The starting design is an antibody Fv modelled against the sulfur carrier protein ThiS.

Target: MNVSVNGEPREFAAATTLDAVVATLTPARSGVAAAVNETVVPRTRWSGTALADGDRVEILTAVQGG

Starting design: VH: QVQLVQSGAEVKKPGSSVKVSCKASGGISDNLVISWVRQAPGQGLEWMGWIDFLLNYTNYAQKFQGRVIITADESSNTAYMELNSLKSEDTAVYYCAKLDLKPDDDDDDSPVLVLAIWGQGTMVTVSS VL: DIVLTQTPLSLPVSLGDQASISCRSSQSVEDSDGNNYLHWYLQKPGQSPKLLIYKASNRASGVPDRFSGSGSGTDFTLKISRVEAEDLGVYFCSQTLNFRSLTFGAGTKLELK

Backbone model:
Amino acid sequence: MNVSVNGEPREFAAATTLDAVVATLTPARSGVAAAVNETVVPRTRWSGTALADGDRVEILTAVQGG
Amino acid sequence: QVQLVQSGAEVKKPGSSVKVSCKASGGISDNLVISWVRQAPGQGLEWMGWIDFLLNYTNYAQKFQGRVIITADESSNTAYMELNSLKSEDTAVYYCAKLDLKPDDDDDDSPVLVLAIWGQGTMVTVSS
Amino acid sequence: DIVLTQTPLSLPVSLGDQASISCRSSQSVEDSDGNNYLHWYLQKPGQSPKLLIYKASNRASGVPDRFSGSGSGTDFTLKISRVEAEDLGVYFCSQTLNFRSLTFGAGTKLELK
């Protein structure tokens, strides 16, 4: 499965969820904004949000020192 | 409280470039996500892009893609916005603003995601 | 892009009046948990915008309780219960649900009759 993460192409296993993708960029779970296809996904929904081929993921973080 | 201080006003000729700085100071404990917003005289606000200092990730509004370059110097907590190929329509006040992400409580499941703190603005005048 | 339409564009008032400003979005600014990423700013003459209300109804620090925000999805309202001279200026709504493309309303000028 091929997705874009912060503008960079990435490959993940089928049915990979958003929480797994966020974890590749930051260990933080607070002070993180994540979006799929230009729409914010709240943290409660990350583990329930399976990515599809061609999805665009955007991640911002407030955590220092990562 | 974080404060954003921008470089001074500039007068430019068409076809030239301008680079505006935005220095963050005062109690910076978190990563900075700095957005740039402009306002032409008597008009509304127009988002240009943002940079996440930690992730070194920059995103541009489609209108400015190819003309704007947003960069950061993490060691000095300073963001820069460079606008190339200036036209008279680019005459505006250019603001930097901190995009607030962190909730008050670690258990909050949604980001704040708001431009909470703004710089004083930098007037850029493009005259022929 | 999510287009924000403010009404009215000009709102003349007397001091002490209640004021009401509308912001409608071209598509929902609500996430799957019901959070609304719709914010309100005041820009006084010669000043930078200042945050008043974030996420539809939360007052920013230092904002008087005469300011209140309400609404969800596509329809939002900012109310000022009793207008004071310091409240005059231009009010903007803004959305960040799509933080890849932040957008603002055109503004509502609150001014004396």

Numbering runs sequentially along each chain, not by an antibody scheme. All structures and binding outcomes here are computed, not measured.

The heavy chain covers the target strand around Leu60 and Thr61, and its CDR-H3 reaches target Ala33 and Arg43. The light chain lies along target Glu38 to Arg45, with light-chain Phe99 spanning a largely hydrophobic patch between the two regions. This design is the first reference, the best so far against which replacements are judged.

## Round 1: light-chain 99 and two heavy-chain sites

With heavy-chain Ser29Phe and Lys102Arg plus light-chain Phe99Ile, the modelled complex seems about as tightly bound. The smaller Ile99 gives up target Ala33, Ala34, Val40 and Leu60, keeps Ala35 and Glu58, and adds a backbone hydrogen bond to Glu38. Both heavy-chain sites are peripheral. The reference stays.

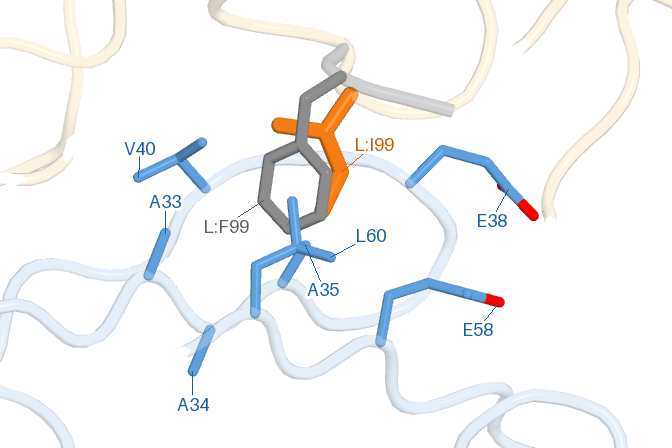
Light-chain Phe99Ile near target Ala35, Glu38 and Leu60, with the old side chain gray, the new one orange and target residues blue. Only one of the repeated predictions is pictured each time, with dashes for its possible hydrogen bonds; the text follows the consensus of the predictions, so the two can differ.

## Round 2: heavy-chain 55 and 111, light-chain 99

Heavy-chain Leu55Phe and Pro111Asp with light-chain Phe99Ile are a predicted improvement on the reference. Phe55 keeps target Leu25 and Thr61 and trades Leu60 for Ile59, hydrophobic company that suits a ring. Asp111 loses the proline's packing on target Ala33 and Val40, while Ile99 behaves as before. Credit cannot be divided, and all three carry forward.

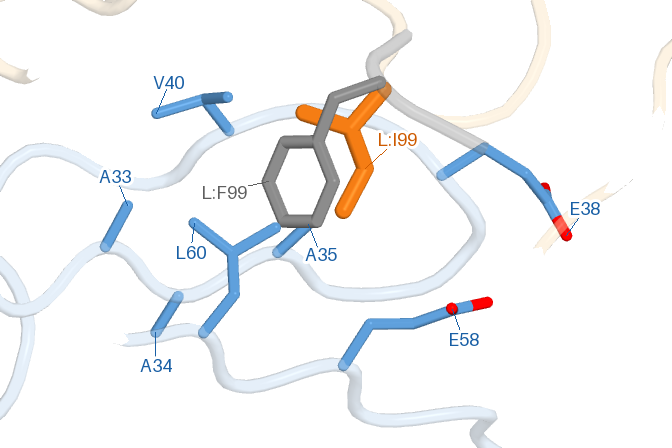
Light-chain Phe99Ile among target Ala33, Ala35, Glu38 and Val40.

## Round 3: light-chain 32, 97 and 99

Light-chain Ser32Lys, Leu97Tyr and Ile99Phe together weaken predicted affinity. Lys32 adds packing on target Arg45, though both are positive. Tyr97 and Phe99 pack against the target but lose their backbone hydrogen bonds to its Val40 and Glu38, respectively, which may be the cost. The set is dropped.

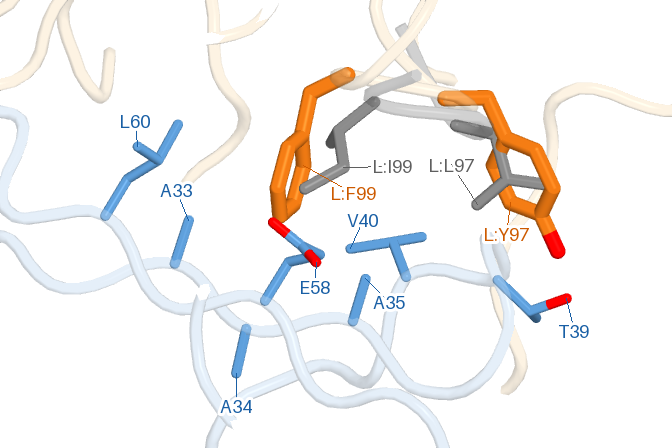
Light-chain Ile99Phe and Leu97Tyr beside target Ala35, Thr39, Val40 and Leu60.

## Round 4: heavy-chain 102

As a result of heavy-chain Lys102Arg, computed affinity falls. The lysine only grazes target Gln64, and the arginine only grazes Ser30, Gly31 and Ala62. Elsewhere, heavy-chain Asn31 and Asp52 each lose a hydrogen bond to target Thr61, while Asp111 gains a salt bridge to target Arg43. The harm may therefore be indirect. Lysine stays.

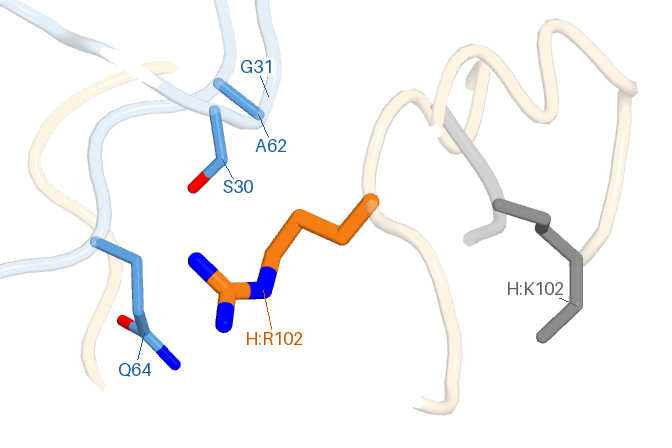
Heavy-chain Lys102Arg near target Ser30, Gly31, Ala62 and Gln64, with the old binder laid onto the new pose.

## Round 5: heavy-chain 100

Carrying heavy-chain Asp100Glu, the binder is predicted to outperform the reference. Both residues pack on target Gln64, but glutamate also hydrogen-bonds to the backbone of Gly65. Its extra methylene probably supplies the reach without altering the charge. This becomes the reference.

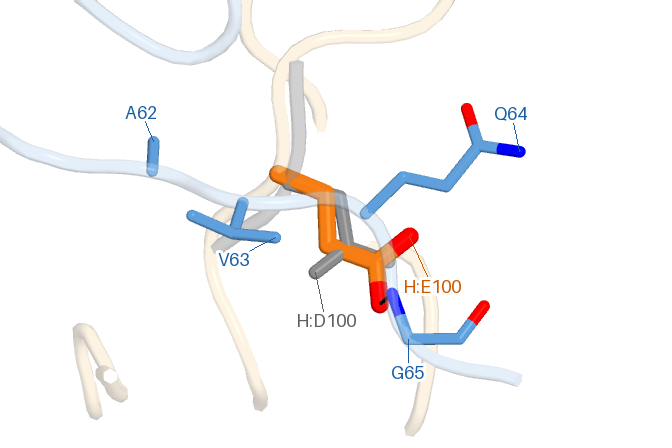
Heavy-chain Asp100Glu beside target Gln64 and Gly65.

## Round 6: heavy-chain 28

For heavy-chain Ile28Thr, we'd expect binding on par with the reference. Neither side chain holds a steady target contact, so making this CDR-H1 position polar apparently matters little. Isoleucine stays.

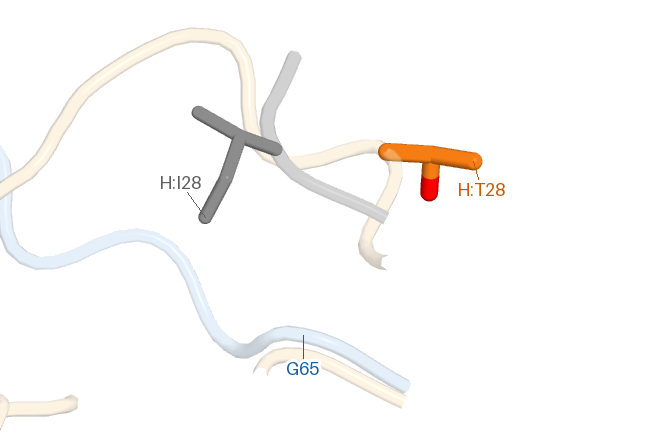
Heavy-chain Ile28Thr with target Gly65.

## Round 7: heavy-chain 101, light-chain 32 and 100

With heavy-chain Leu101Tyr plus light-chain Ser32Asp and Arg100Tyr, the modelled complex seems far more loosely bound. Tyr101 still covers target Gly31 to Ala33, but swaps a backbone hydrogen bond with Ala62 for a bond to the Val32 backbone. Tyr100 hydrogen-bonds to target Glu58, yet removes a positive charge beside Glu38 and Glu58. Asp32 adds packing on target Arg45. Either tyrosine could be responsible, and nothing is kept.

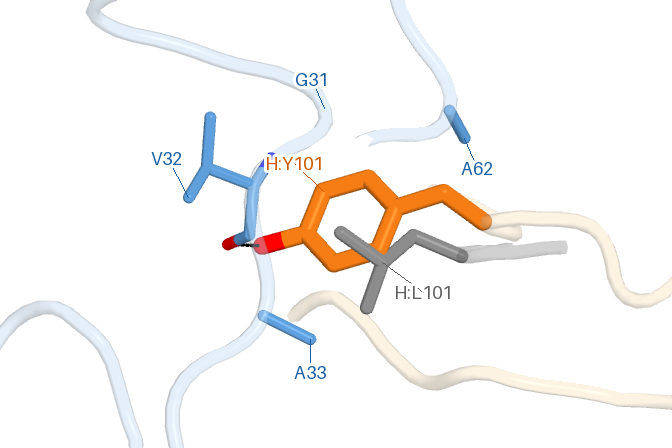
Heavy-chain Leu101Tyr against target Gly31, Val32, Ala33 and Ala62.

## Round 8: heavy-chain 29

Heavy-chain Ser29Phe alone brings no real predicted change from the reference. Serine has no steady contact, and the ring merely brushes target Gly65, probably burying too little surface to matter. The reference stands.

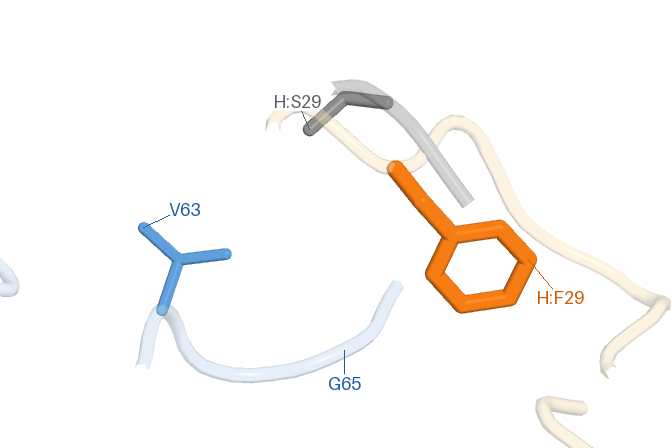
Heavy-chain Ser29Phe near target Val63 and Gly65.

## Round 9: heavy-chain 59, 103 and 113

Heavy-chain Asn59Asp, Pro103Leu and Leu113Thr sharply weaken predicted affinity. Asp59 turns a hydrogen bond with target Glu58 into a meeting of like charges, and heavy-chain Tyr57 loses its bond to that glutamate too. Thr113 only skims target Ala33, where leucine packed, and position 103 loses a faint touch on target Gln64. Repulsion is a plausible but unisolated cause. All three are discarded.

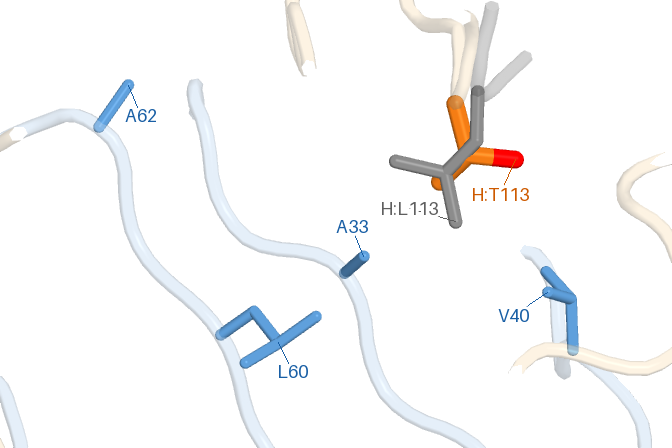
Heavy-chain Leu113Thr near target Ala33, Val40 and Leu60.

## Round 10: heavy-chain 29, 54 and 103

As a result of heavy-chain Ser29Phe, Leu54Lys and Pro103Ser, computed affinity rises. Phe29 again brushes target Gly65, Lys54 gives up packing on target Thr61, and Ser103 has no steady contact. Heavy-chain Asp111 gains a salt bridge to target Arg43, but that also appeared in round 4, alongside similar hydrogen-bond losses at Thr61. The contacts do not explain the gain. All three join the reference.

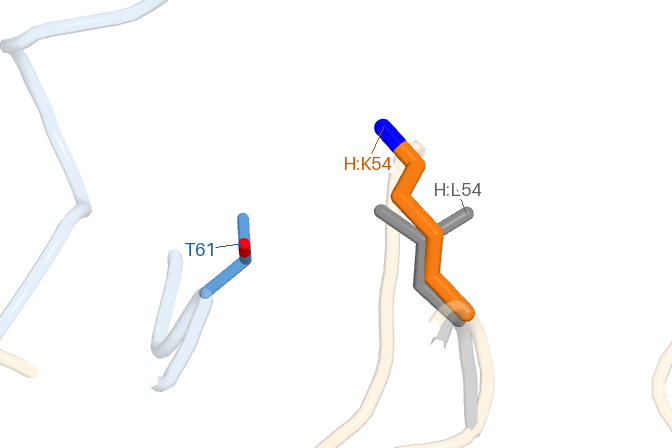
Heavy-chain Leu54Lys beside target Thr61.

## Round 11: heavy-chain 50 and 57, light-chain 32

Carrying heavy-chain Trp50Phe and Tyr57Arg with light-chain Ser32Asp, the binder is predicted to roughly match the reference. Phe50 still packs on target Leu60. Arg57 keeps target Asn6 and exchanges tyrosine's packing and hydrogen bond at Glu58 for a salt bridge. Asp32 again packs on target Arg45. Each site keeps its main partner, which may explain the tie. The reference holds.

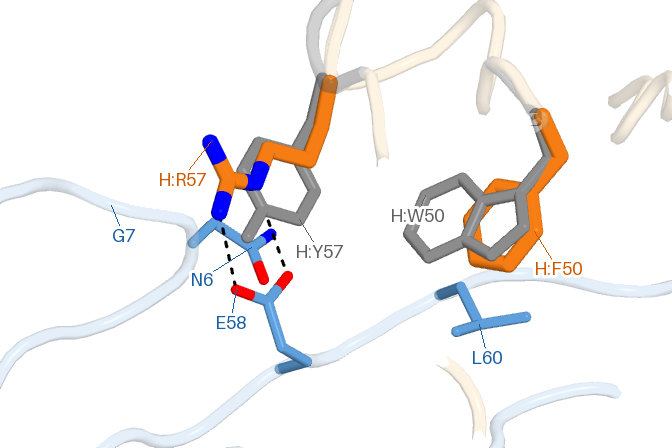
Heavy-chain Tyr57Arg and Trp50Phe with target Asn6, Glu58 and Leu60.

## Round 12: heavy-chain 33 and 113, light-chain 33

For heavy-chain Val33Arg and Leu113Phe with light-chain Asp33Arg, we'd expect much weaker binding. Light-chain Arg33 loses the hydrogen bond to target Thr44 and faces Arg45 with a like charge where there was a salt bridge. Heavy-chain Arg33 moves from target Ala62 to hydrophobic Leu60, and Phe113 from target Ala33 to Val40 and Leu60. Charge reversal is the clearest suspect, though crowding could contribute. None is retained.

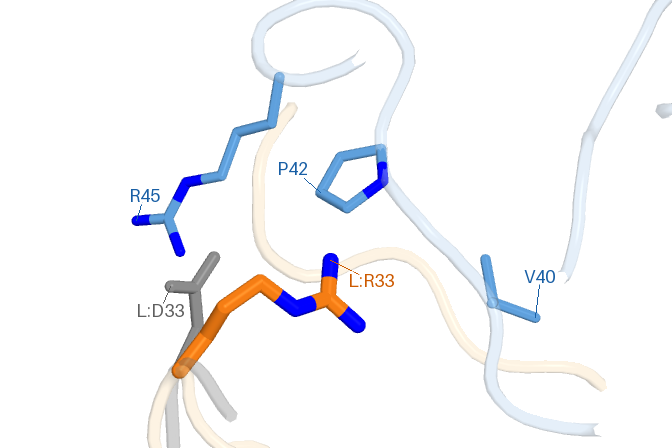
Light-chain Asp33Arg near target Pro42 and Arg45, with the old binder laid onto the new pose.

## Round 13: light-chain 98

With light-chain Asn98Arg, the modelled complex seems about as tightly bound. Asparagine hardly reaches target Glu38, whereas arginine forms a salt bridge with it and hydrogen-bonds to Thr39 and the Asn37 backbone. Desolvating and ordering a long, charged side chain may cancel those gains. Asparagine stays.

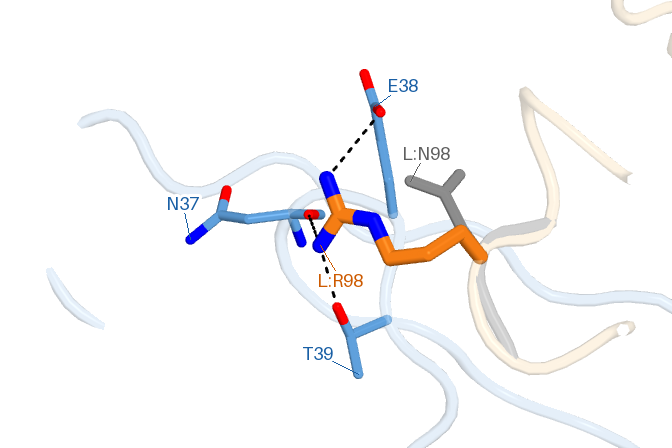
Light-chain Asn98Arg with target Asn37, Glu38 and Thr39.

## Round 14: light-chain 97

Light-chain Leu97Ile gives essentially no predicted change from the reference. Both isomers pack on target Thr39 and make the backbone hydrogen bond to Val40, so branching seems unimportant here. Leucine stays.

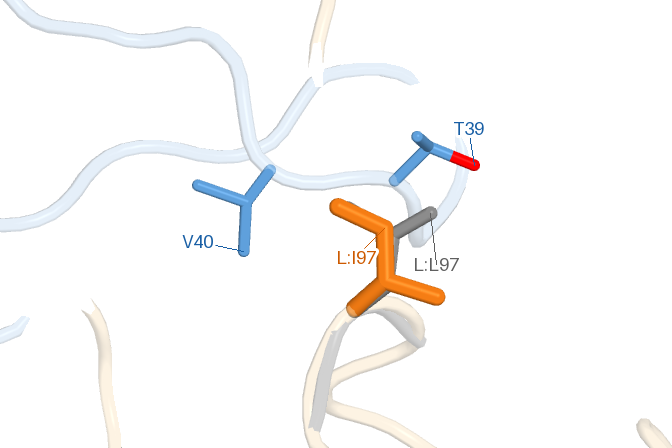
Light-chain Leu97Ile beside target Thr39 and Val40.

## Round 15: heavy-chain 55 and 111, light-chain 99

Heavy-chain Phe55Leu and Asp111Arg with light-chain Ile99Phe greatly weaken predicted affinity. Leu55 loses target Leu25. Arg111 loses the salt bridge to target Arg43, although heavy-chain Asp108 picks one up. Phe99 regains its broad packing but forfeits the backbone bond to target Glu38. Blame cannot be assigned to one replacement, and the set is dropped.

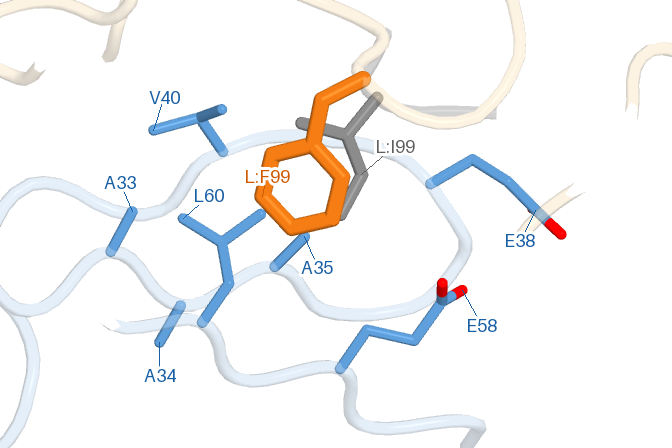
Light-chain Ile99Phe among target Ala33, Ala35, Glu38, Val40 and Leu60.

## The resulting design

The best design is the round 10 reference, with a confidently modelled interface and far better predicted binding than the start. It carries heavy-chain Ser29Phe, Leu54Lys, Leu55Phe, Asp100Glu, Pro103Ser and Pro111Asp, plus light-chain Phe99Ile.

Final design: VH: QVQLVQSGAEVKKPGSSVKVSCKASGGIFDNLVISWVRQAPGQGLEWMGWIDFKFNYTNYAQKFQGRVIITADESSNTAYMELNSLKSEDTAVYYCAKLELKSDDDDDDSDVLVLAIWGQGTMVTVSS VL: DIVLTQTPLSLPVSLGDQASISCRSSQSVEDSDGNNYLHWYLQKPGQSPKLLIYKASNRASGVPDRFSGSGSGTDFTLKISRVEAEDLGVYFCSQTLNIRSLTFGAGTKLELK

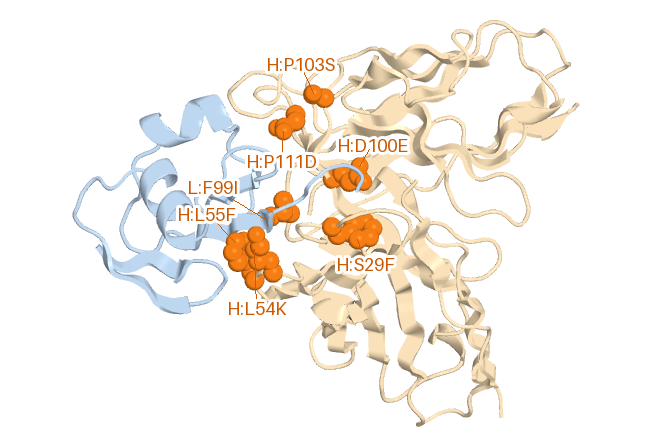
The whole final complex, with the target pale blue, the binder pale orange and side chains that differ from the start as orange spheres.

## What this target wants

The predictions favor hydrophobic cover in the centre: aromatics at heavy-chain 50 and 55 over target Leu60, Ile59 and Leu25, and leucines at heavy-chain 101 and 113 around target Ala33. They favor aliphatic residues at light-chain 97 and 99, which preserve backbone bonds to target Val40 and Glu38, although Ile99 is never tested alone.

Around that centre, they favor complementary charges. Heavy-chain Asp109 and Asp111 meet target Arg43, and light-chain Asp33 meets target Arg45. Target Glu58 suits hydrogen-bond donors or positive residues, as with heavy-chain Tyr57, Asn59 and light-chain Arg100. Heavy-chain Glu100, reaching the target's tail, is the only gain traced to a single replacement.

The predictions argue against arginine at heavy-chain 102 and, on evidence from combined replacements, against like charges near target Glu58, Arg43 or Arg45 and bulky residues that displace backbone hydrogen bonds. Extra contacts at the rim, as light-chain Arg98 shows, need not improve predicted binding.